Interviewer: The target is the nucleoid-associated protein CA12_28400 from Alienimonas.

Target sequence: MFGKLGGLGNMAALASNFGEIQKRIKEVHRKTGEMIVTGSAGEGAVEVDVTGHGEMVACRIAPALLSGPENVAQLQSLVIEASNDAGKKAKAAAKEMISREAEDLNVPGLGDMLAKVGM

Starting binder sequence: SEEEEEEEVKAILIRIAINMIPEVMEEPNIEEEIKELPPEERKELLKFLFFVLEELEEFEEEEEDEEENEYQRRQIIKLINLLIKAQQ

Structure prediction before any mutation:
């Protein structure tokens, strides 16, 4: 529960515009799936691209990390770090998009609540 | 599928509406705020609350806390009654 979500006017706005809000939020969800966000580790030695939904779609590794088996542990650590960085950034970008689009729906606080349920 | 996603968004929005009701009912001036709503908005809200009440029954099929569901149902009914009273 997000504290200050509530108020009769907010509920009336949700009620009066429910179908349009539902349709608009579905469109936003599709748009977040189309965005691409890049995470990195090792000062760019490993980069990972994810969608706004968190799906990994690309990984780039500096050739120096592939010079021999002694680098395997470092490579594994950097891939994990870059993947986590990408996921964090993708979640933040999707949250910002949801919040911005929700402002157009005339229900104050709706965007924060949608972002917290993982939209 | 698009239809499953659309239903998921609807369920989320209805859950949000259910969670808003206790805070609305705790407002000290709720009856005056209801009277300040334009009559058309009161009518739409009343219709919506009956819809939410019906959807709450579907959520009771889950293994969630039945006491919480009963509390939420009673709060929805209380708000419905306040809206009906204001129509007079």
């Amino acid at each position: 529960m997000f504290g200050k979500l509530g108020g009769l006017g907010n509920m009336a706005a949700l009620a009066s515009n429910f179908g349009e809000i539902q349709k608009r939020i579905k469109e936003v969800h599709r748009k977040t799936g189309e965005m691409i966000v890049t995470g990195s580790a090792g000062e760019g030695a490993v980069e990972v691209d994810v969608t706004g939904h968190g799906e990994m779609v690309a990984c780039r590794i500096a050739p120096a990390l592939l010079s021999g088996p002694e680098n395997v542990a470092q490579l594994q650590s950097l891939v994990i770090e870059a993947s986590n960085d990408a996921g964090k950034k993708a979640k933040a970008a999707a949250k910002e998009m949801i919040s911005r689009e929700a402002e157009d729906l005339n229900v104050p606080g709706l965007g924060d609540m949608l972002a917290k349920v993982g939209m | 599928s698009e239809e499953e996603e659309e239903e998921e968004v609807k369920a989320i929005l209805i859950r949000i509406a259910i969670n808003m009701i206790p805070e609305v009912m705790e407002e000290p001036n709720i009856e005056e705020e209801i009277k300040e709503l334009p009559p058309e908005e009161r009518k739409e809200l009343l219709k919506f609350l009956f819809f939410v009440l019906e959807e709450l029954e579907e959520f009771e099929e889950e293994e969630e806390d039945e006491e919480e569901n009963e509390y939420q149902r009673r709060q929805i009914i209380k708000l419905i009654n306040l809206l009906i009273k204001a129509q007079q």

Every structure and effect discussed here is computed by a predictive model, not measured.

The first mutant is L37M. What happens at this binder loop position?

Designer: L37 rests against target L8 and A12, and replacing it is predicted to be tolerated. Methionine keeps L8 but loses A12, so a flexible hydrophobic side chain seems an adequate stand-in. The starting sequence remains the working design.

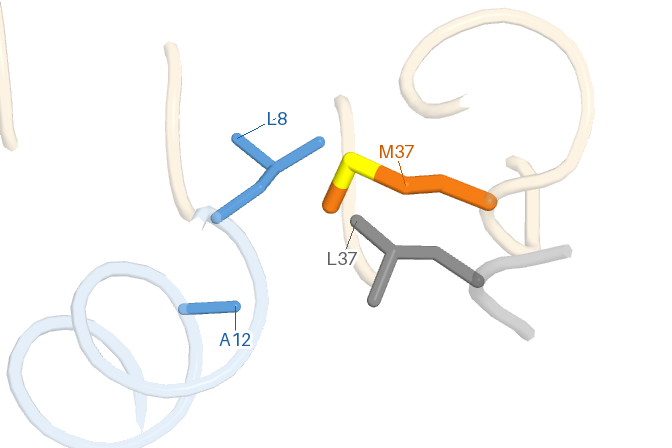
L37M beside target L8 and A12, with the old side chain gray, the new one orange and target residues blue. Each close-up shows one of several predicted models, with close polar atoms joined by dashes; the description keeps to bonds found in a majority of the models.

Interviewer: What about E2H with I21F, both in the binder's first helix?

Designer: E2 only grazes target K26, while binder I21 lies against target M11. The pair comes out about level in the prediction and is not kept. H2 has no lasting target contact, and F21 still meets M11. Binder R15, E23 and V24 gain contacts, while V9 loses target Q22. The surface at M11 apparently has room for an aromatic ring.

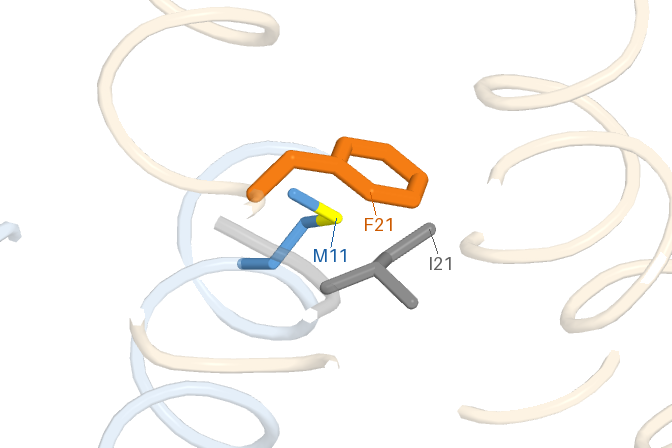
I21F beside target M11.

Interviewer: And E2D alone?

Designer: That shortens the glutamate at the edge of target K26, and predicted binding is essentially unchanged. Aspartate keeps the negative charge and the same marginal contact, so there is probably little to gain or lose. E2 stays.

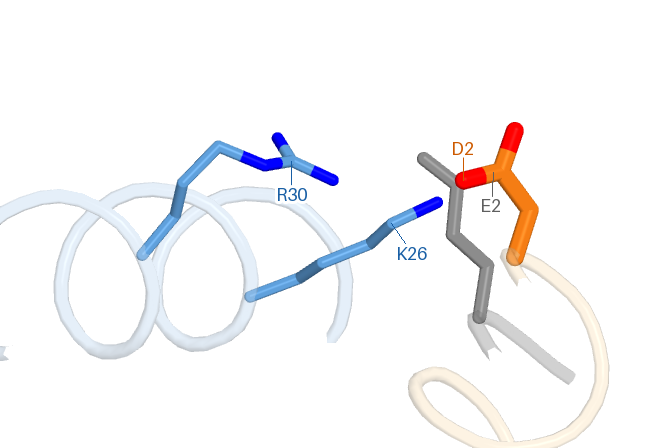
E2D with target K26 and R30.

Interviewer: What does I16Y do?

Designer: I16, in the first helix, sits against target L110, M113 and L114. The substitution is predicted to be advantageous and enters the working design. Tyrosine gives up L114, keeps L110 and M113, reaches target L14, V107 and P108, and hydrogen-bonds to the P108 backbone. Binder I12 and R15 also gain target M113, and L13 gains L110. The likely reason is that the ring covers more hydrophobic surface while its hydroxyl finds a partner in the target loop.

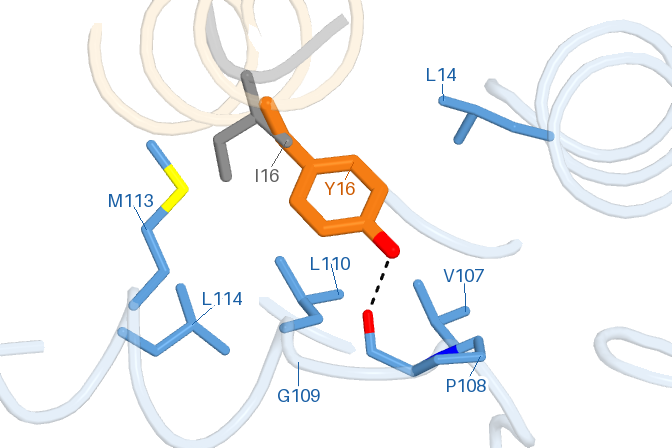
I16Y among target L14, V107, P108, G109, L110, M113 and L114.

Interviewer: How about I30W together with L45Y?

Designer: I30, in the second helix, touches target L8, and L45, in the third, touches target M11. This mutant falls behind in the prediction and is dropped. W30 makes no sustained target contact. Y45 meets target L8, M11 and A12 and hydrogen-bonds to the backbone of L8 and A12. Binder L79 gains M11, but I21 and F48 lose it, and I12 loses target M113. The added bulk may disturb the existing fit, though neither substitution can be blamed individually.

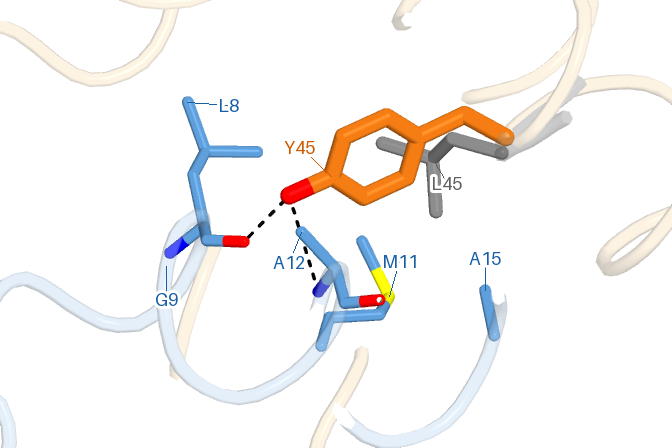
L45Y with target L8, G9, M11, A12 and A15.

Interviewer: What happens with E5L, near the start of the first helix?

Designer: E5 merely brushes target H29. With leucine, predicted binding is stronger, and the working design now carries E5L and I16Y. L5 settles against target K26 and H29. Although those residues are polar, lysine's carbon chain and histidine's ring face offer surfaces that a leucine can cover, which probably explains the gain.

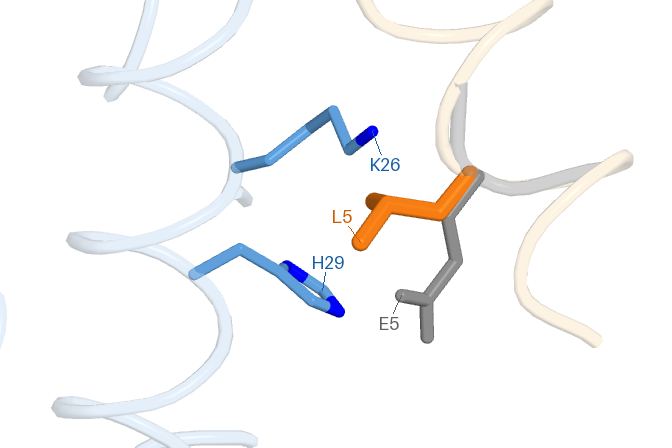
E5L beside target K26 and H29.

Interviewer: And E27D, in the binder's first loop?

Designer: E27 hydrogen-bonds to the backbone of target G7. The mutant is about equal by the score, so E27 stays. The shorter aspartate holds no persistent contact, suggesting that this bond contributes little, perhaps because water can satisfy the same groups.

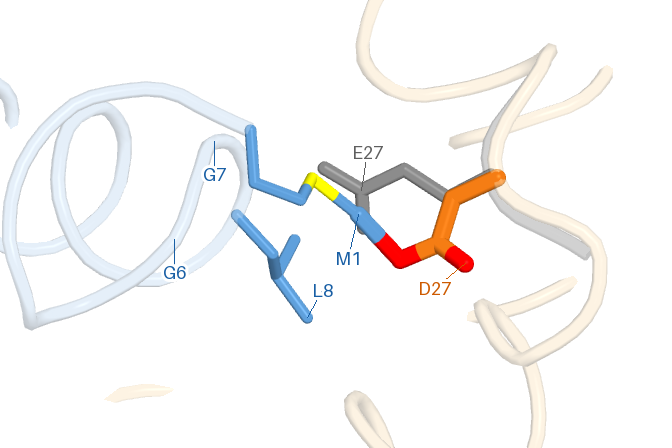
E27D with target M1, G6, G7 and L8.

Interviewer: Back at position 2, what does E2W do?

Designer: In the current working design, E2 forms a salt bridge with target K26. Predicted binding is far weaker with tryptophan, which is rejected. W2 leans on K26 but cannot pair with its charge. Binder L5 loses K26, E6 loses a backbone hydrogen bond with target Q22, and K10 loses target F18. Histidine and aspartate were tolerated before the bridge appeared, so the cost may reflect both the lost bridge and a large ring shifting the helix.

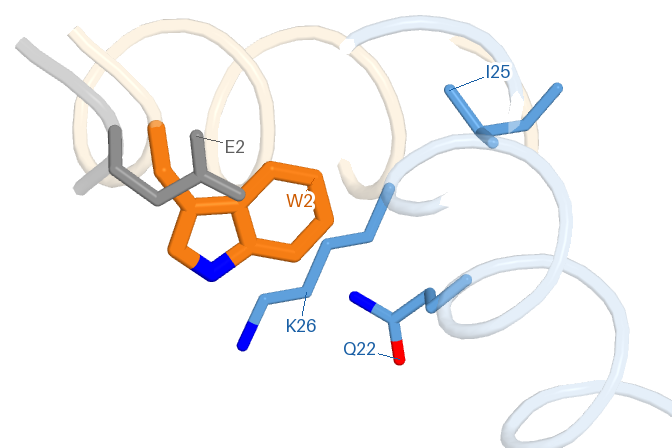
E2W with target Q22, I25 and K26, the old binder laid onto the new pose.

Interviewer: What about L45M?

Designer: L45 lies against target M11, and the substitution is predicted to be neutral. Methionine spreads across target L8, M11 and A12, and binder E6 gains packing against target K26. A longer contact list evidently need not mean a better design, possibly because ordering a flexible side chain has a cost. Leucine stays.

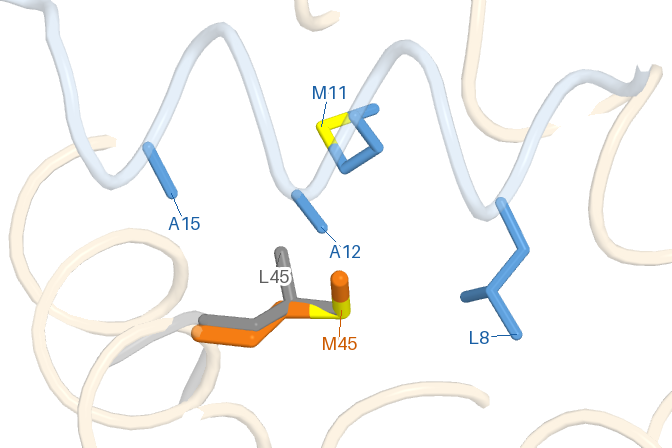
L45M with target L8, M11, A12 and A15.

Interviewer: And its neighbor, with E44A?

Designer: E44 skims target A15 and S16. Trimming it makes no real difference in the prediction, and it is not adopted. Alanine is just as peripheral, and binder K10 loses target F18. The glutamate seems to contribute little.

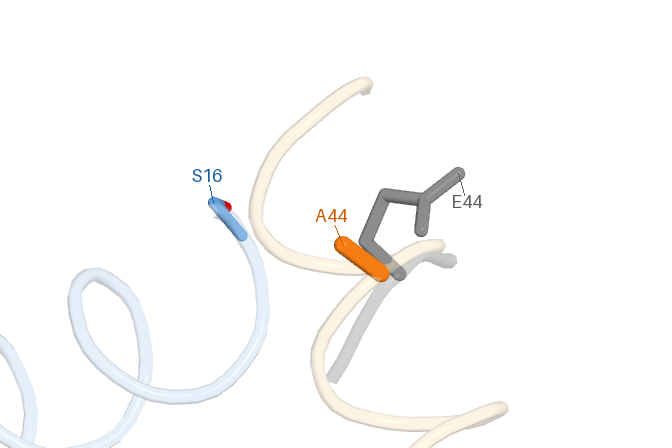
E44A beside target S16.

Interviewer: How do V9I and I12V fare together?

Designer: V9 contacts target Q22, I25 and K26, while I12 contacts target L114, V117 and M119. The pair comes out ahead in the prediction, and both join the working design. I9 keeps valine's partners and adds M119. V12 gives up M119 and sits against M113, L114 and V117. Binder E6 gains packing on target K26 and E8 on M119, while L13 loses target I25. Adding a carbon at one position and removing one a helical turn away plausibly improves the fit, but the credit cannot be divided.

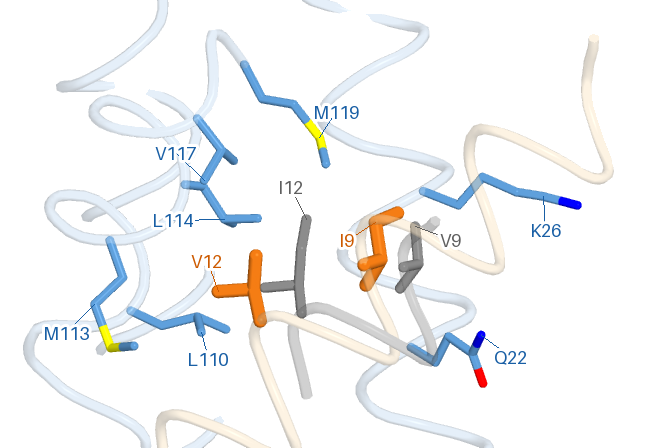
V9I and I12V with target Q22, K26, L110, M113, L114, V117 and M119.

Interviewer: What happens with E8F?

Designer: Binder E8 now rests against target M119. Phenylalanine brings a large predicted loss and is discarded. The ring meets target V117 instead, and binder I9 also loses M119, although L13 regains target I25. A rigid ring here may push the target's last residue out of place, which would make added hydrophobic surface a poor trade.

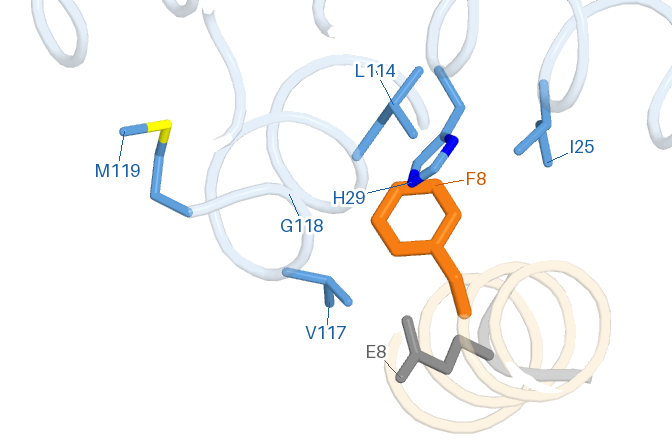
E8F with target I25, H29, L114, V117, G118 and M119.

Interviewer: In the second helix, what about E33L with I34N?

Designer: E33 has only a glancing contact with target L8, while I34 sits against it. The combination is predicted to be tolerated and is not carried forward. Both new side chains only graze that leucine, and binder I30 loses it too. Binder E27 gains a hydrogen bond to its backbone, and E8 loses target M119. Packing from this helix appears dispensable, at least in this combination.

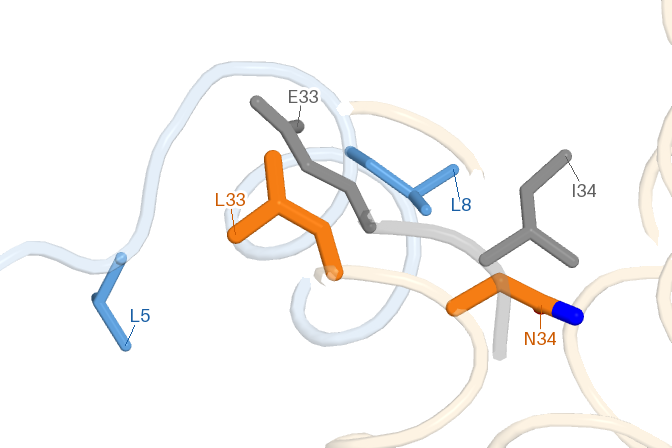
E33L and I34N beside target L5 and L8.

Interviewer: What does E6D do?

Designer: E6 lies along target K26, forms a salt bridge with it, and has a backbone hydrogen bond with target Q22. Predicted binding stays about the same, and E6 is retained. Aspartate preserves all those interactions, though binder E8 loses target M119. The charge probably matters more than the length.

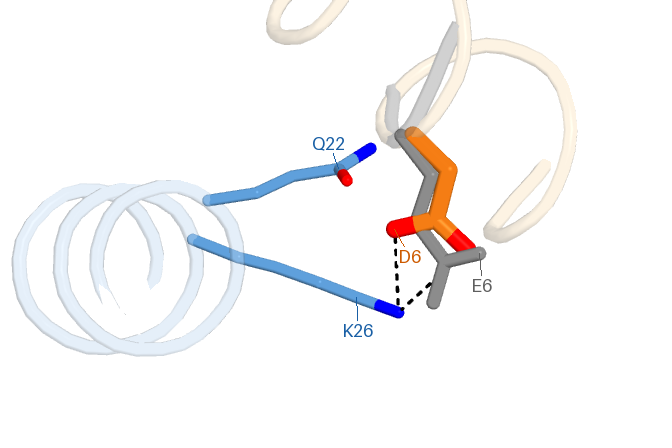
E6D with target Q22 and K26.

Interviewer: And E6D combined with E8L?

Designer: The original glutamates engage target Q22 and K26 from position 6, and M119 from position 8. This mutant also draws level by the score and is left aside. D6 keeps its interactions, and binder L8 touches both target V117 and M119. Unlike phenylalanine, leucine fits with M119 still engaged, suggesting that the trouble with E8F is shape rather than lost charge.

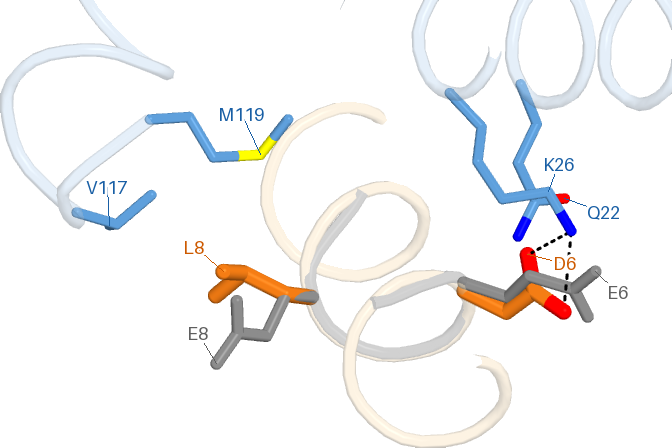
E6D and E8L with target Q22, K26, V117 and M119.

Interviewer: What about I34L?

Designer: I34 rests on target L8, and the swap is neutral in the prediction. Leucine makes the same contact, so the position of the side chain's branch seems unimportant. The working design keeps isoleucine.

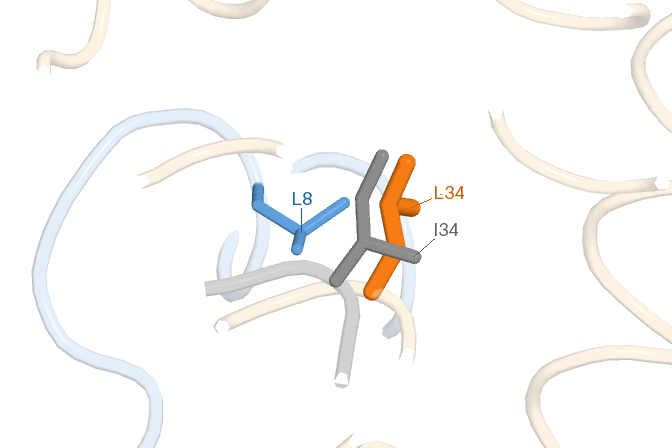
I34L beside target L8.

Interviewer: How does E6D fare with M25L?

Designer: E6 engages target Q22 and K26, while binder M25 has no regular target partner. There is no clear predicted gain or loss, so neither is adopted. D6 again keeps its interactions, and L25 stays off the interface, as might be expected. Binder E27 gains a hydrogen bond to the target L8 backbone, and R15 loses target M113.

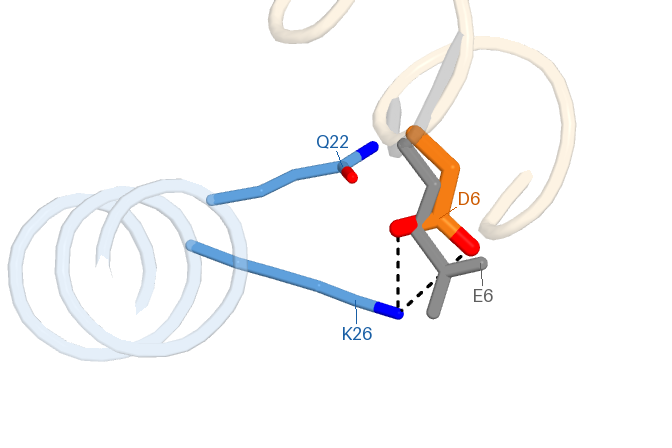
E6D with target Q22 and K26.

Interviewer: And E6D with I34N?

Designer: These replace the glutamate at target Q22 and K26 and the isoleucine on target L8. The mutant is inferior by the score and is dropped. D6 keeps the salt bridge and hydrogen bond but no longer lies along K26, and N34 only brushes L8. Binder V12 loses target L114 and V117, and E8 loses M119, while L13 gains target I25 and E33 gains G6 and G7. Each substitution was tolerated in another mutant. Together they may loosen the fit, but the contacts do not settle why.

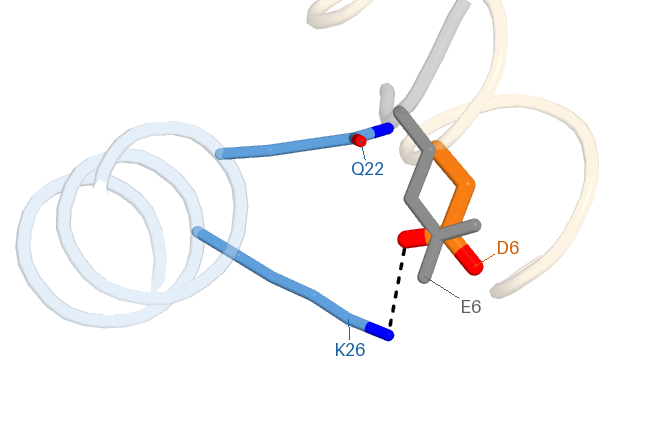
E6D beside target Q22 and K26.

Interviewer: What happens with L5Q and E6R?

Designer: L5 now covers target K26, H29 and M119, and E6 holds its salt bridge to K26 and its hydrogen bond with Q22. The pair is predicted to be damaging and is not kept. Q5 only skims H29 and M119, and R6 retains just the backbone hydrogen bond. Losing the leucine's packing and placing a positive charge near a lysine could both contribute, and this mutant does not separate them.

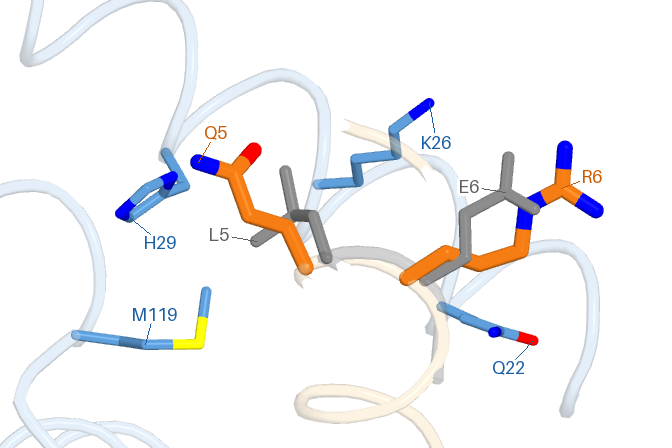
L5Q and E6R with target Q22, K26, H29 and M119.

Interviewer: Which design is best overall?

Designer: The one carrying E5L, V9I, I12V and I16Y. It comes out far ahead of the start in the prediction, and its interface is modelled with confidence.

Final binder sequence: SEEELEEEIKAVLIRYAINMIPEVMEEPNIEEEIKELPPEERKELLKFLFFVLEELEEFEEEEEDEEENEYQRRQIIKLINLLIKAQQ

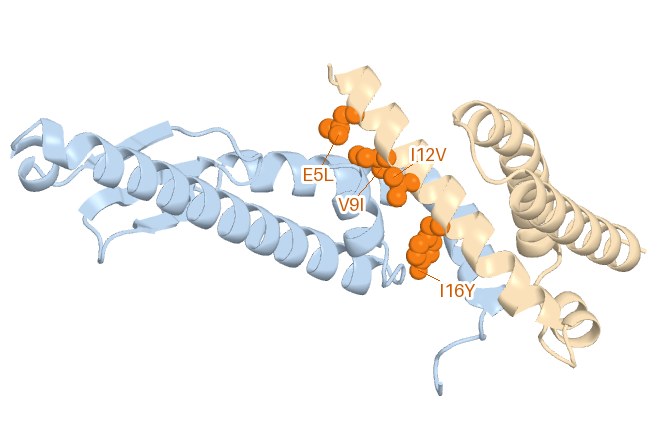
The whole final complex, with the target pale blue, the binder pale orange and side chains that differ from the start as orange spheres.

Interviewer: So what does this target want from a binder?

Designer: The predictions favor a closely fitted hydrophobic face on the first helix, where all the retained substitutions lie. That means leucine at 5 against target K26, H29 and M119, and isoleucine at 9 paired with valine at 12, spanning target I25 and the M113 to M119 stretch. Tyrosine at 16 suits the surface around target V107 and L110 while bonding to the P108 backbone. Acidic side chains at 2 and 6 complement target K26, and aspartate usually serves at 6.

Binder L13, I14, F48 and F51 surround target F18, and M20 and V24 meet the target's G7 to M11 stretch, though these positions are untested. Binder 21, 34, 37 and 45 accept modest hydrophobic swaps near target L8 and M11 without predicted gain.

The predictions disfavor tryptophan at 2 and phenylalanine at 8 most strongly, and also the pairs I30W with L45Y, L5Q with E6R, and E6D with I34N. Extra bulk appears to help where it adds contacts while leaving its neighbors' fit intact, and substitutions tolerated in separate mutants still need checking together.